The target is a DUF7009 family protein from Flavobacteriaceae.

Target sequence: MKVRIKGNSIRMRITKTEVSQFCKTGYIQEETQFINSTFTYALISQADALEMTATFEDNKLIIVLPLGSIEDWENSKKVGFSHSISLTDGKKLSLLVEKDFTCLEDRGEDESENYPNPKLQH

Starting nanobody, numbered sequentially along the chain: EVQLQASGGGFVQPGGSLRLSCAASGYISRLAAVGWFRQAPGKEREFVSAIMILLSDKTYYADSVKGRFTISRDNSKNTVYLQMNSLRAEDTATYYCAPLKSLLRRKFDSVYDYWGQGTQVTVSS

The two are predicted to dock like this:
Amino acid sequence: MKVRIKGNSIRMRITKTEVSQFCKTGYIQEETQFINSTFTYALISQADALEMTATFEDNKLIIVLPLGSIEDWENSKKVGFSHSISLTDGKKLSLLVEKDFTCLEDRGEDESENYPNPKLQH
Amino acid sequence: EVQLQASGGGFVQPGGSLRLSCAASGYISRLAAVGWFRQAPGKEREFVSAIMILLSDKTYYADSVKGRFTISRDNSKNTVYLQMNSLRAEDTATYYCAPLKSLLRRKFDSVYDYWGQGTQVTVSS
């Protein structure tokens, strides 16, 4: 499971096995251990959720999906889900949850952190 | 895997109160949710209450216990509690706590193969 945070934009990418687990149990989580704390990032489905949301409390970054959104996701060709939440000062929080494809993982590098390669942008 | 152990059962009169404890062998904060279940002699095990650990403030109750039972947790003590008030004869059962393997409401009845010893609650006049 991968998380990317860039300003007011959060993206979670989950593997085929993680999609299967998420659709079966209604959640998937992962932890990053620090010396004095643990950061948790998770994807949860909820029946009473009307729209995709995100919360950050108690060192837990959680994206919530409506339960109806994930019912057939494991077996569908749908790549993922996106939503934009309006914040109080005219800012927006952009959320993206998507399946993680092998070619994006092969190098172990986050291309958003690399210098642009003009030949790869065609 | 985090293992859970229920305790705090006993004998109590109808209308009385009892608090059950569910202690974890590992950090309870690593669980997605914790549930309480009970089984009376000759009956199937039934769901009582659940608390979501992963997303705070979400609690769930069986209709038979709503308004009488309260589930809570204390991370400093690594423990989940079930406060049982206004106890009735039909609340007599062995009570178990377990990690929930699914957060889907239809899956709350999903169980481990092994539930441990549980704790006996007896409500008798």
């Amino acid at each position: 499971m991968k998380v990317r945070i860039k300003g007011n934009s959060i993206r979670m990418r989950i593997t085929k096995t993680e999609v299967s687990q998420f659709c079966k149990t209604g959640y998937i989580q992962e932890e990053t251990q620090f010396i004095n704390s643990t950061f948790t990032y998770a994807l949860i489905s909820q029946a009473d959720a009307l729209e995709m949301t995100a919360t950050f409390e108690d060192n837990k970054l959680i994206i919530v999906l409506p339960l109806g959104s994930i019912e057939d996701w494991e077996n569908s060709k749908k790549v993922g889900f996106s939503h934009s939440i309006s914040l109080t000062d005219g800012k927006k929080l952009s959320l993206l949850v998507e399946k993680d494809f092998t070619c994006l993982e092969d190098r172990g590098e986050d291309e958003s952190e690399n210098y642009p390669n003009p030949k790869l942008q065609h | 895997e985090v293992q859970l152990q229920a305790s705090g059962g006993g004998f109590v009169q109808p209308g009385g109160s009892l608090r059950l404890s569910c202690a974890a062998s590992g950090y309870i904060s690593r669980l997605a949710a914790v549930g309480w279940f009970r089984q009376a002699p000759g009956k199937e095990r039934e769901f009582v209450s659940a608390i979501m650990i992963l997303l705070s403030d979400k609690t769930y109750y069986a209709d038979s216990v709503k308004g009488r039972f309260t589930i809570s947790r204390d991370n400093s003590k690594n423990t989940v509690y079930l406060q049982m008030n206004s106890l009735r004869a039909e609340d007599t059962a062995t009570y178990y706590c377990a990690p929930l393997k699914s957060l889907l409401r239809r899956k709350f009845d999903s169980v481990y193969d092994y539930w441990g010893q549980g704790t006996q609650v007896t409500v008798s006049s």

All structures and outcomes here are computed predictions, not laboratory measurements.

The first mutant is L55F+S102H, and predicted binding deteriorates sharply. In the starting design, our baseline, Leu55 in CDR2 rests against the target's Ile44, while Ser102 in CDR3 hydrogen-bonds to the backbone of the target's Thr25. Both become bulky rings, and the mutant has no reliable bound position. Crowding or a lost hydrogen bond could be responsible, but the two edits cannot be separated.

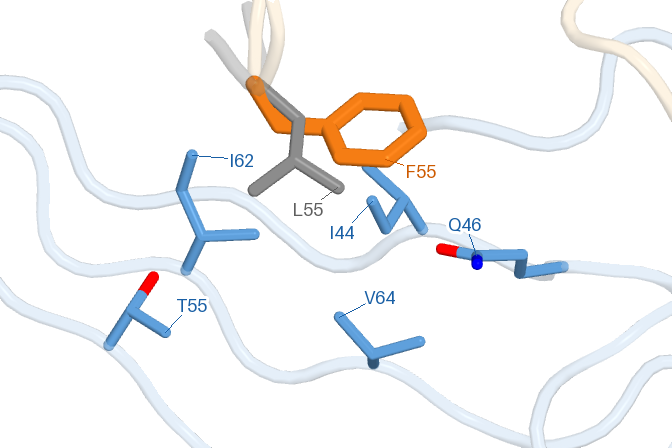
L55F near target Ile44, Gln46, Ile62 and Val64, with the old side chain gray, the new one orange and target residues blue. These views use one predicted model apiece and draw its polar contacts as dashes; some don't hold up in repeat predictions, and the text doesn't count them.

M52L, in CDR2, is predicted to make the nanobody a better binder. Methionine and leucine both only graze the target's Gln46. Elsewhere, the binder's Leu103 gains contact with target Ile44, and the target's Lys60 loses both a hydrogen bond to the binder's Ile53 backbone and an unfavorable approach to the binder's positively charged Arg73. The branched leucine may help indirectly, by changing how the loops settle. This mutant becomes the baseline.

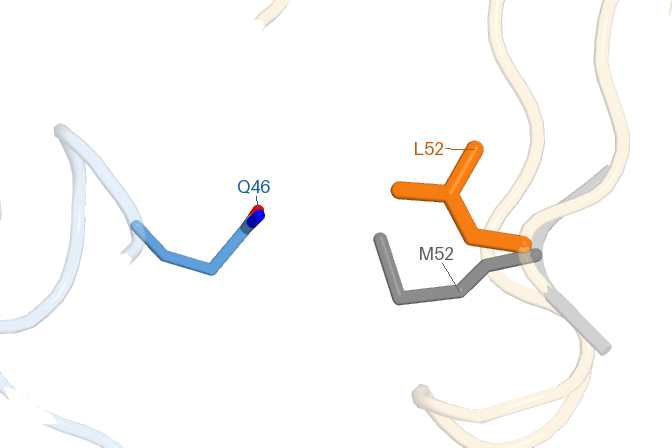
M52L beside target Gln46.

The calculations indicate that L54R strongly disfavors complex formation. Leu54 in CDR2 lies across the target's strands, touching Tyr27, Gln29, Ala42 and Ile44. With arginine there, no convincing complex emerges. This largely nonpolar patch probably offers little to repay the cost of pulling a charged group out of water.

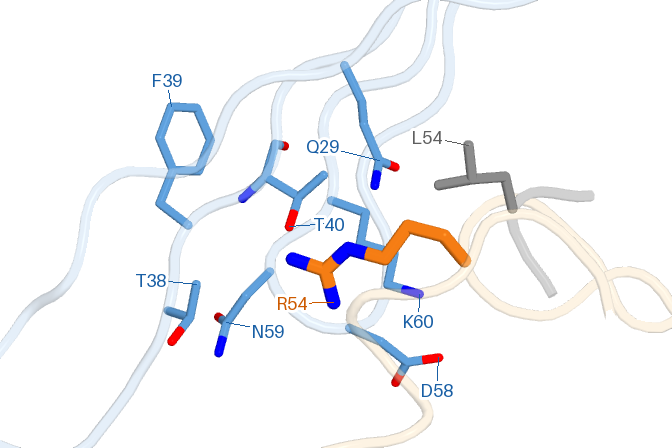
L54R laid onto the baseline's pose, near target Gln29, Thr40, Asp58 and Lys60.

For L54N+L103S, the prediction is a large loss of binding. Leu103 in CDR3 shares the target's Tyr27 and Ile44 with the binder's Leu54, and its backbone hydrogen-bonds to target Thr25 and Gln46. Making both leucines polar leaves the nanobody without a dependable placement. The likely cause is the loss of a shared hydrophobic core, although each edit's part is unknown.

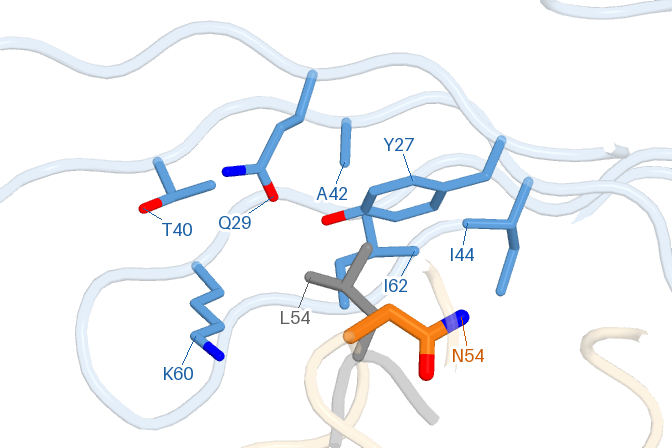
L54N among target Tyr27, Gln29, Ala42 and Ile44.

With R30S, in CDR1, predicted affinity roughly matches the baseline. Arg30 lies against the target's Glu31, hydrogen-bonds to its Gln33 and Thr38, and reaches its Gln29 through the backbone. Serine merely brushes Gln29 and Glu31, while the binder's Lys107 picks up a hydrogen bond to the backbone of target Lys24. That bond may compensate, or the arginine's polar contacts may be worth little in competition with water. The baseline keeps Arg30.

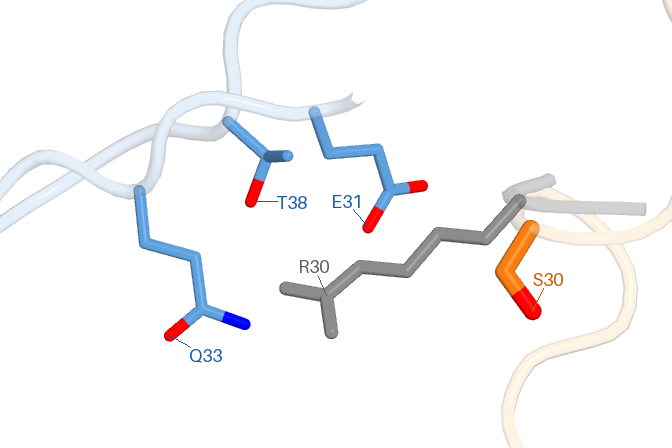
R30S beside target Glu31, Gln33 and Thr38.

After S56G, modelled binding remains comparable. Ser56 in CDR2 only skims the target's Glu57, and glycine makes no lasting contact, so there seems to be little to lose. The binder's Leu54 adds contact with target Ile62, and its Lys107 again bonds to target Lys24, with no clear benefit. The edit is not carried forward.

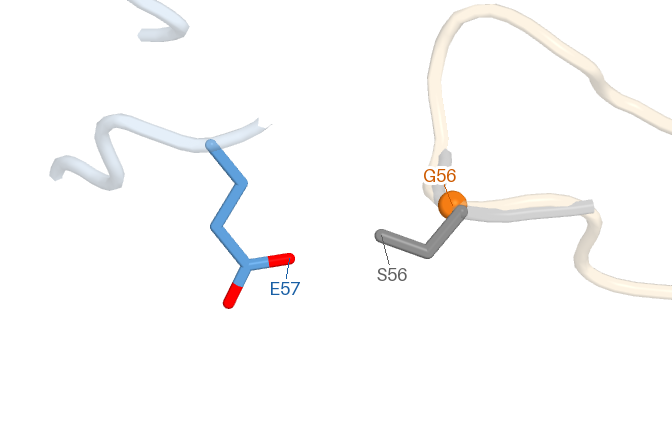
S56G beside target Glu57.

L103G is predicted to leave the nanobody a much poorer binder. Glycine could in principle still make the backbone hydrogen bonds to target Thr25 and Gln46, but it has no side chain to cover Tyr27 and Ile44, and no credible bound arrangement is found. This single edit shows that the position matters in its own right, probably through hydrophobic packing and perhaps also because glycine loosens the loop.

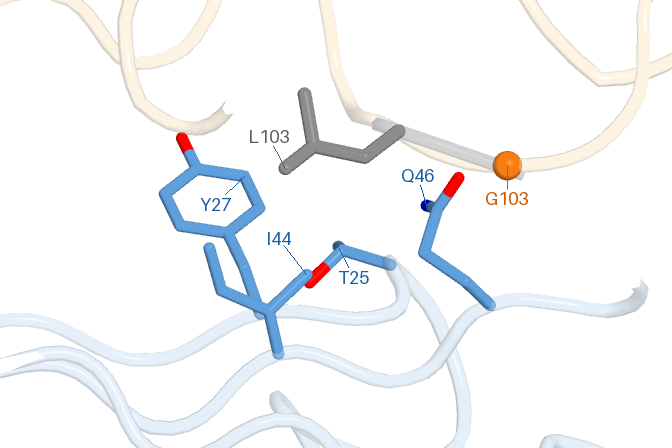
L103G laid onto the baseline's pose, with target Thr25, Tyr27, Ile44 and Gln46.

In the calculations, S56D+L103Y weighs heavily against forming the complex. Aspartate puts a negative charge in CDR2 near the target's Glu57, while tyrosine brings a large ring with a polar tip to the spot where leucine meets target Tyr27 and Ile44. Repulsion and poor fit are both plausible, but the mutant's position is too uncertain to reveal new contacts.

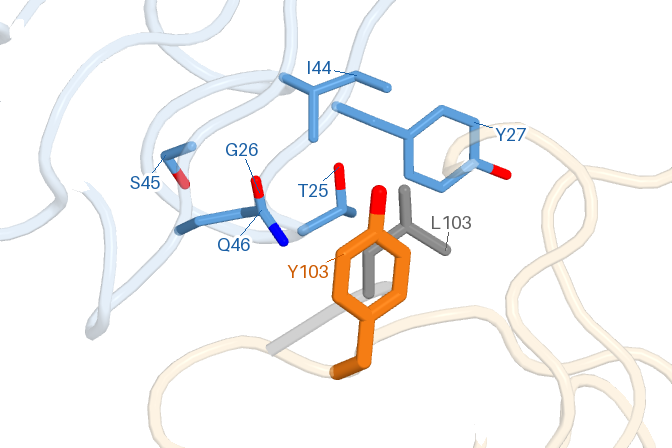
L103Y among target Thr25, Tyr27, Ile44 and Gln46.

The expected result of K58V+S102D+L103Y is a large drop in binding. Valine removes the salt bridge from CDR2's Lys58 to the target's Asp48. Aspartate cannot donate a hydrogen bond as Ser102 can, which may matter beside the backbone of target Thr25, and tyrosine again replaces the binder's Leu103. No trustworthy complex results, and any of the three could contribute.

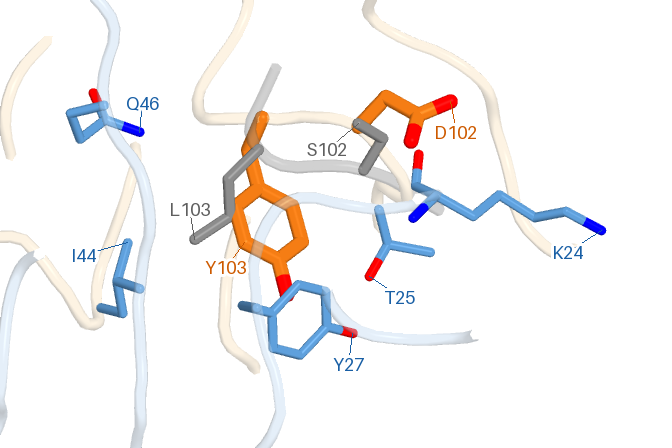
L103Y and S102D laid onto the baseline's pose, near target Lys24, Thr25, Tyr27 and Ile44.

With L54M+L55F+L103I, computed affinity falls below the baseline. All three positions stay hydrophobic, and the nanobody still docks. Phe55 extends its reach to the target's Ile62 and Val64, but Met54 retains only target Tyr27, and Ile103 gives up target Ile44 and Gln46 while adding Gly26. The binder's Arg30 also loses some of its hold, though its Lys58 and Lys107 gain hydrogen bonds. The new contacts apparently do not make up for poorer packing at the center.

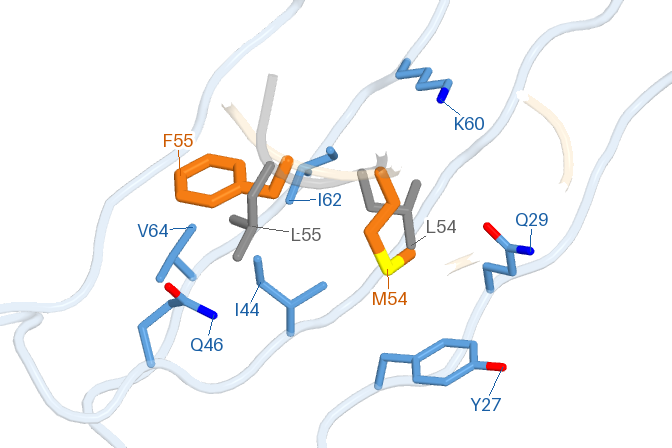
L54M and L55F with target Tyr27, Gln29, Ile44, Ile62 and Val64.

After R106S+S110E, predicted binding improves. Neither CDR3 position holds a steady contact with the target before or after. The binder's Lys107 gains its bond to target Lys24, and its Arg30 loses the backbone bond to target Gln29. The Lys107 bond has also appeared in mutants that do not improve, so the contacts do not explain this result. A less positive loop or a shift in its shape might. Both edits join M52L in the baseline.

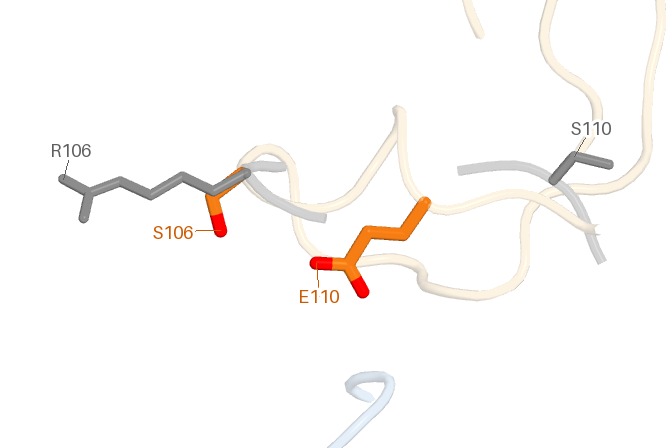
R106S and S110E, with no target residue close enough to be drawn.

R30K+L104F is predicted to give a poorer binder. Lys30 preserves the salt bridge to the target's Glu31 and regains the backbone bond to its Gln29. Leu104 in CDR3 sits against target Thr25, Gly26 and Leu67, and phenylalanine keeps these and adds Lys24. Next door, however, the binder's Leu103 loses its backbone bond to target Gln46. The ring may nudge the loop out of place, but the contacts do not settle which edit is costly.

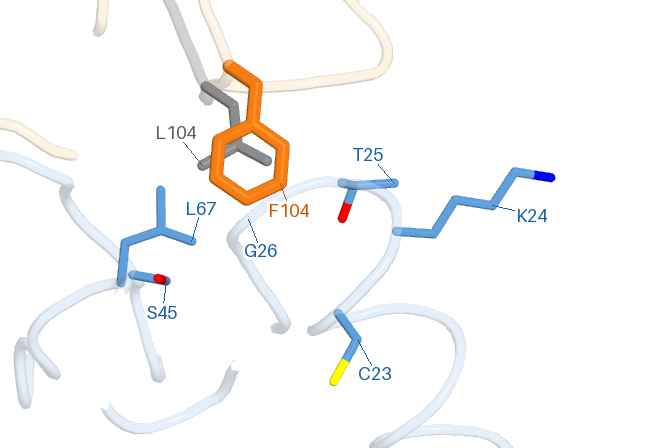
L104F near target Lys24, Thr25, Gly26 and Leu67.

The calculations indicate that A32P+L55A+Y112F favors complex formation. Pro32 in CDR1 touches the target's Tyr27 as alanine does, and may stiffen the loop. Ala55 lets go of target Ile44 but stays against Gln46, and position 112 in CDR3 has no persistent target contact with either side chain. The binder's Arg30 gains packing against target Thr38, while its Leu103 loses the bond to target Gln46, which suggests that bond is dispensable. No one edit can take the credit, and all three enter the baseline.

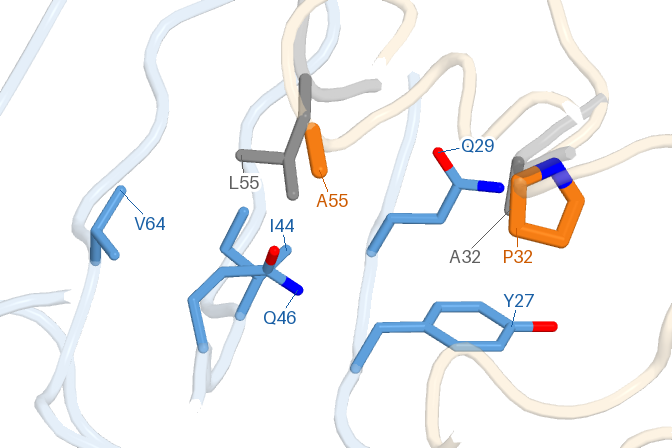
L55A and A32P with target Tyr27, Gln29, Ile44 and Gln46.

For L52M+L103F+L104A, the forecast is a steep loss of binding. This mutant undoes the helpful CDR2 edit at 52, puts a ring where Leu103 meets target Tyr27 and Ile44, and trims the side chain that covers target Thr25, Gly26 and Leu67. It has no well-defined binding position. CDR3 may now be too bulky at one site and too small at the next, though the effects are entangled.

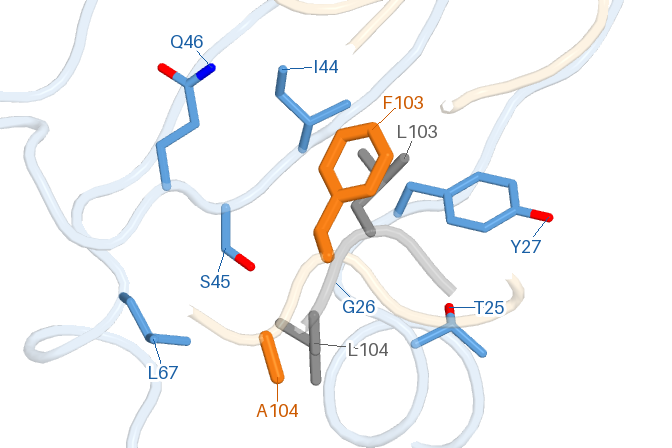
L103F and L104A near target Thr25, Gly26, Tyr27, Ile44 and Leu67.

With L103I, predicted affinity is about level with the baseline. Isoleucine keeps the backbone-to-backbone hydrogen bond with target Thr25 and the packing against Tyr27 and Ile44, and also touches Gly26. An aliphatic side chain of the same size seems to serve equally well. This hints that L54M+L55F+L103I suffers mainly from its CDR2 edits, although the surrounding sequence differs. The baseline keeps Leu103.

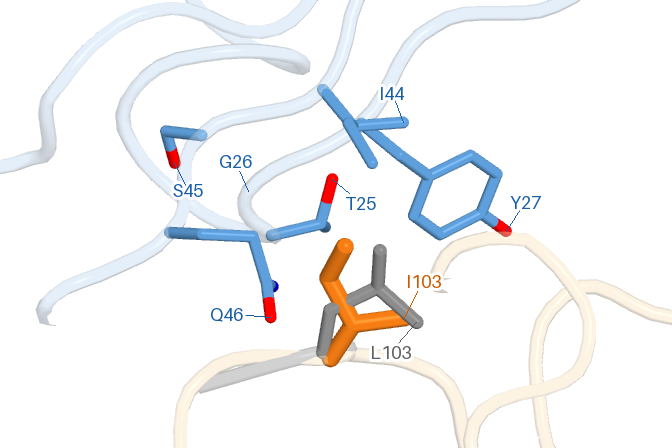
L103I among target Thr25, Gly26, Tyr27 and Ile44.

The best design overall carries A32P+M52L+L55A+R106S+S110E+Y112F. It has a confidently modelled interface and is predicted to bind far better than the starting nanobody.

Final sequence: EVQLQASGGGFVQPGGSLRLSCAASGYISRLPAVGWFRQAPGKEREFVSAILILASDKTYYADSVKGRFTISRDNSKNTVYLQMNSLRAEDTATYYCAPLKSLLRSKFDEVFDYWGQGTQVTVSS

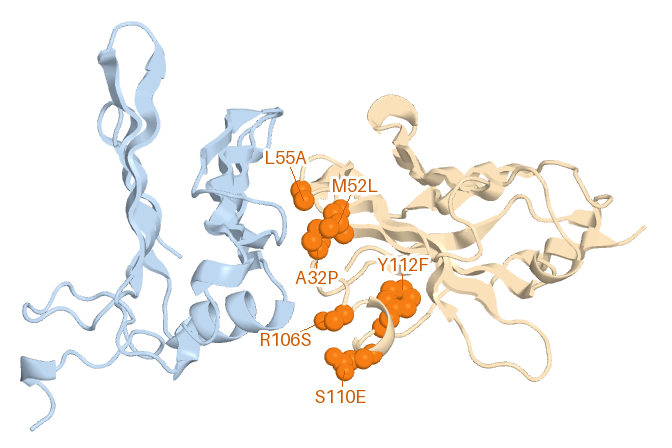
The whole final complex, with the target pale blue, the binder pale orange and the side chains that differ from the start as orange spheres.

Against this target, the predictions favor medium-sized aliphatic side chains on the strand surface around its Tyr27 and Ile44. That means leucine at binder position 54 and leucine or isoleucine at 103, whose backbone pairs with target Thr25. Around this core, the best design keeps Ser102 and Leu104 against the end of the target's helix at Thr25, with salt bridges from Lys58 to target Asp48 and from Arg30 to target Glu31. The case for 58, 102 and 104 rests on combined edits, while 30 tolerates serine and 56 tolerates glycine.

The predicted gains come from outside the core: leucine at 52, Ser106 with Glu110, and Pro32 with Ala55 and Phe112. The clearest things to avoid are arginine at 54 and glycine at 103. Every mutant with an aromatic ring at 55, 102, 103 or 104 also fares worse, always alongside other edits, so the predictions favor keeping the core's shape and tuning the loops around it.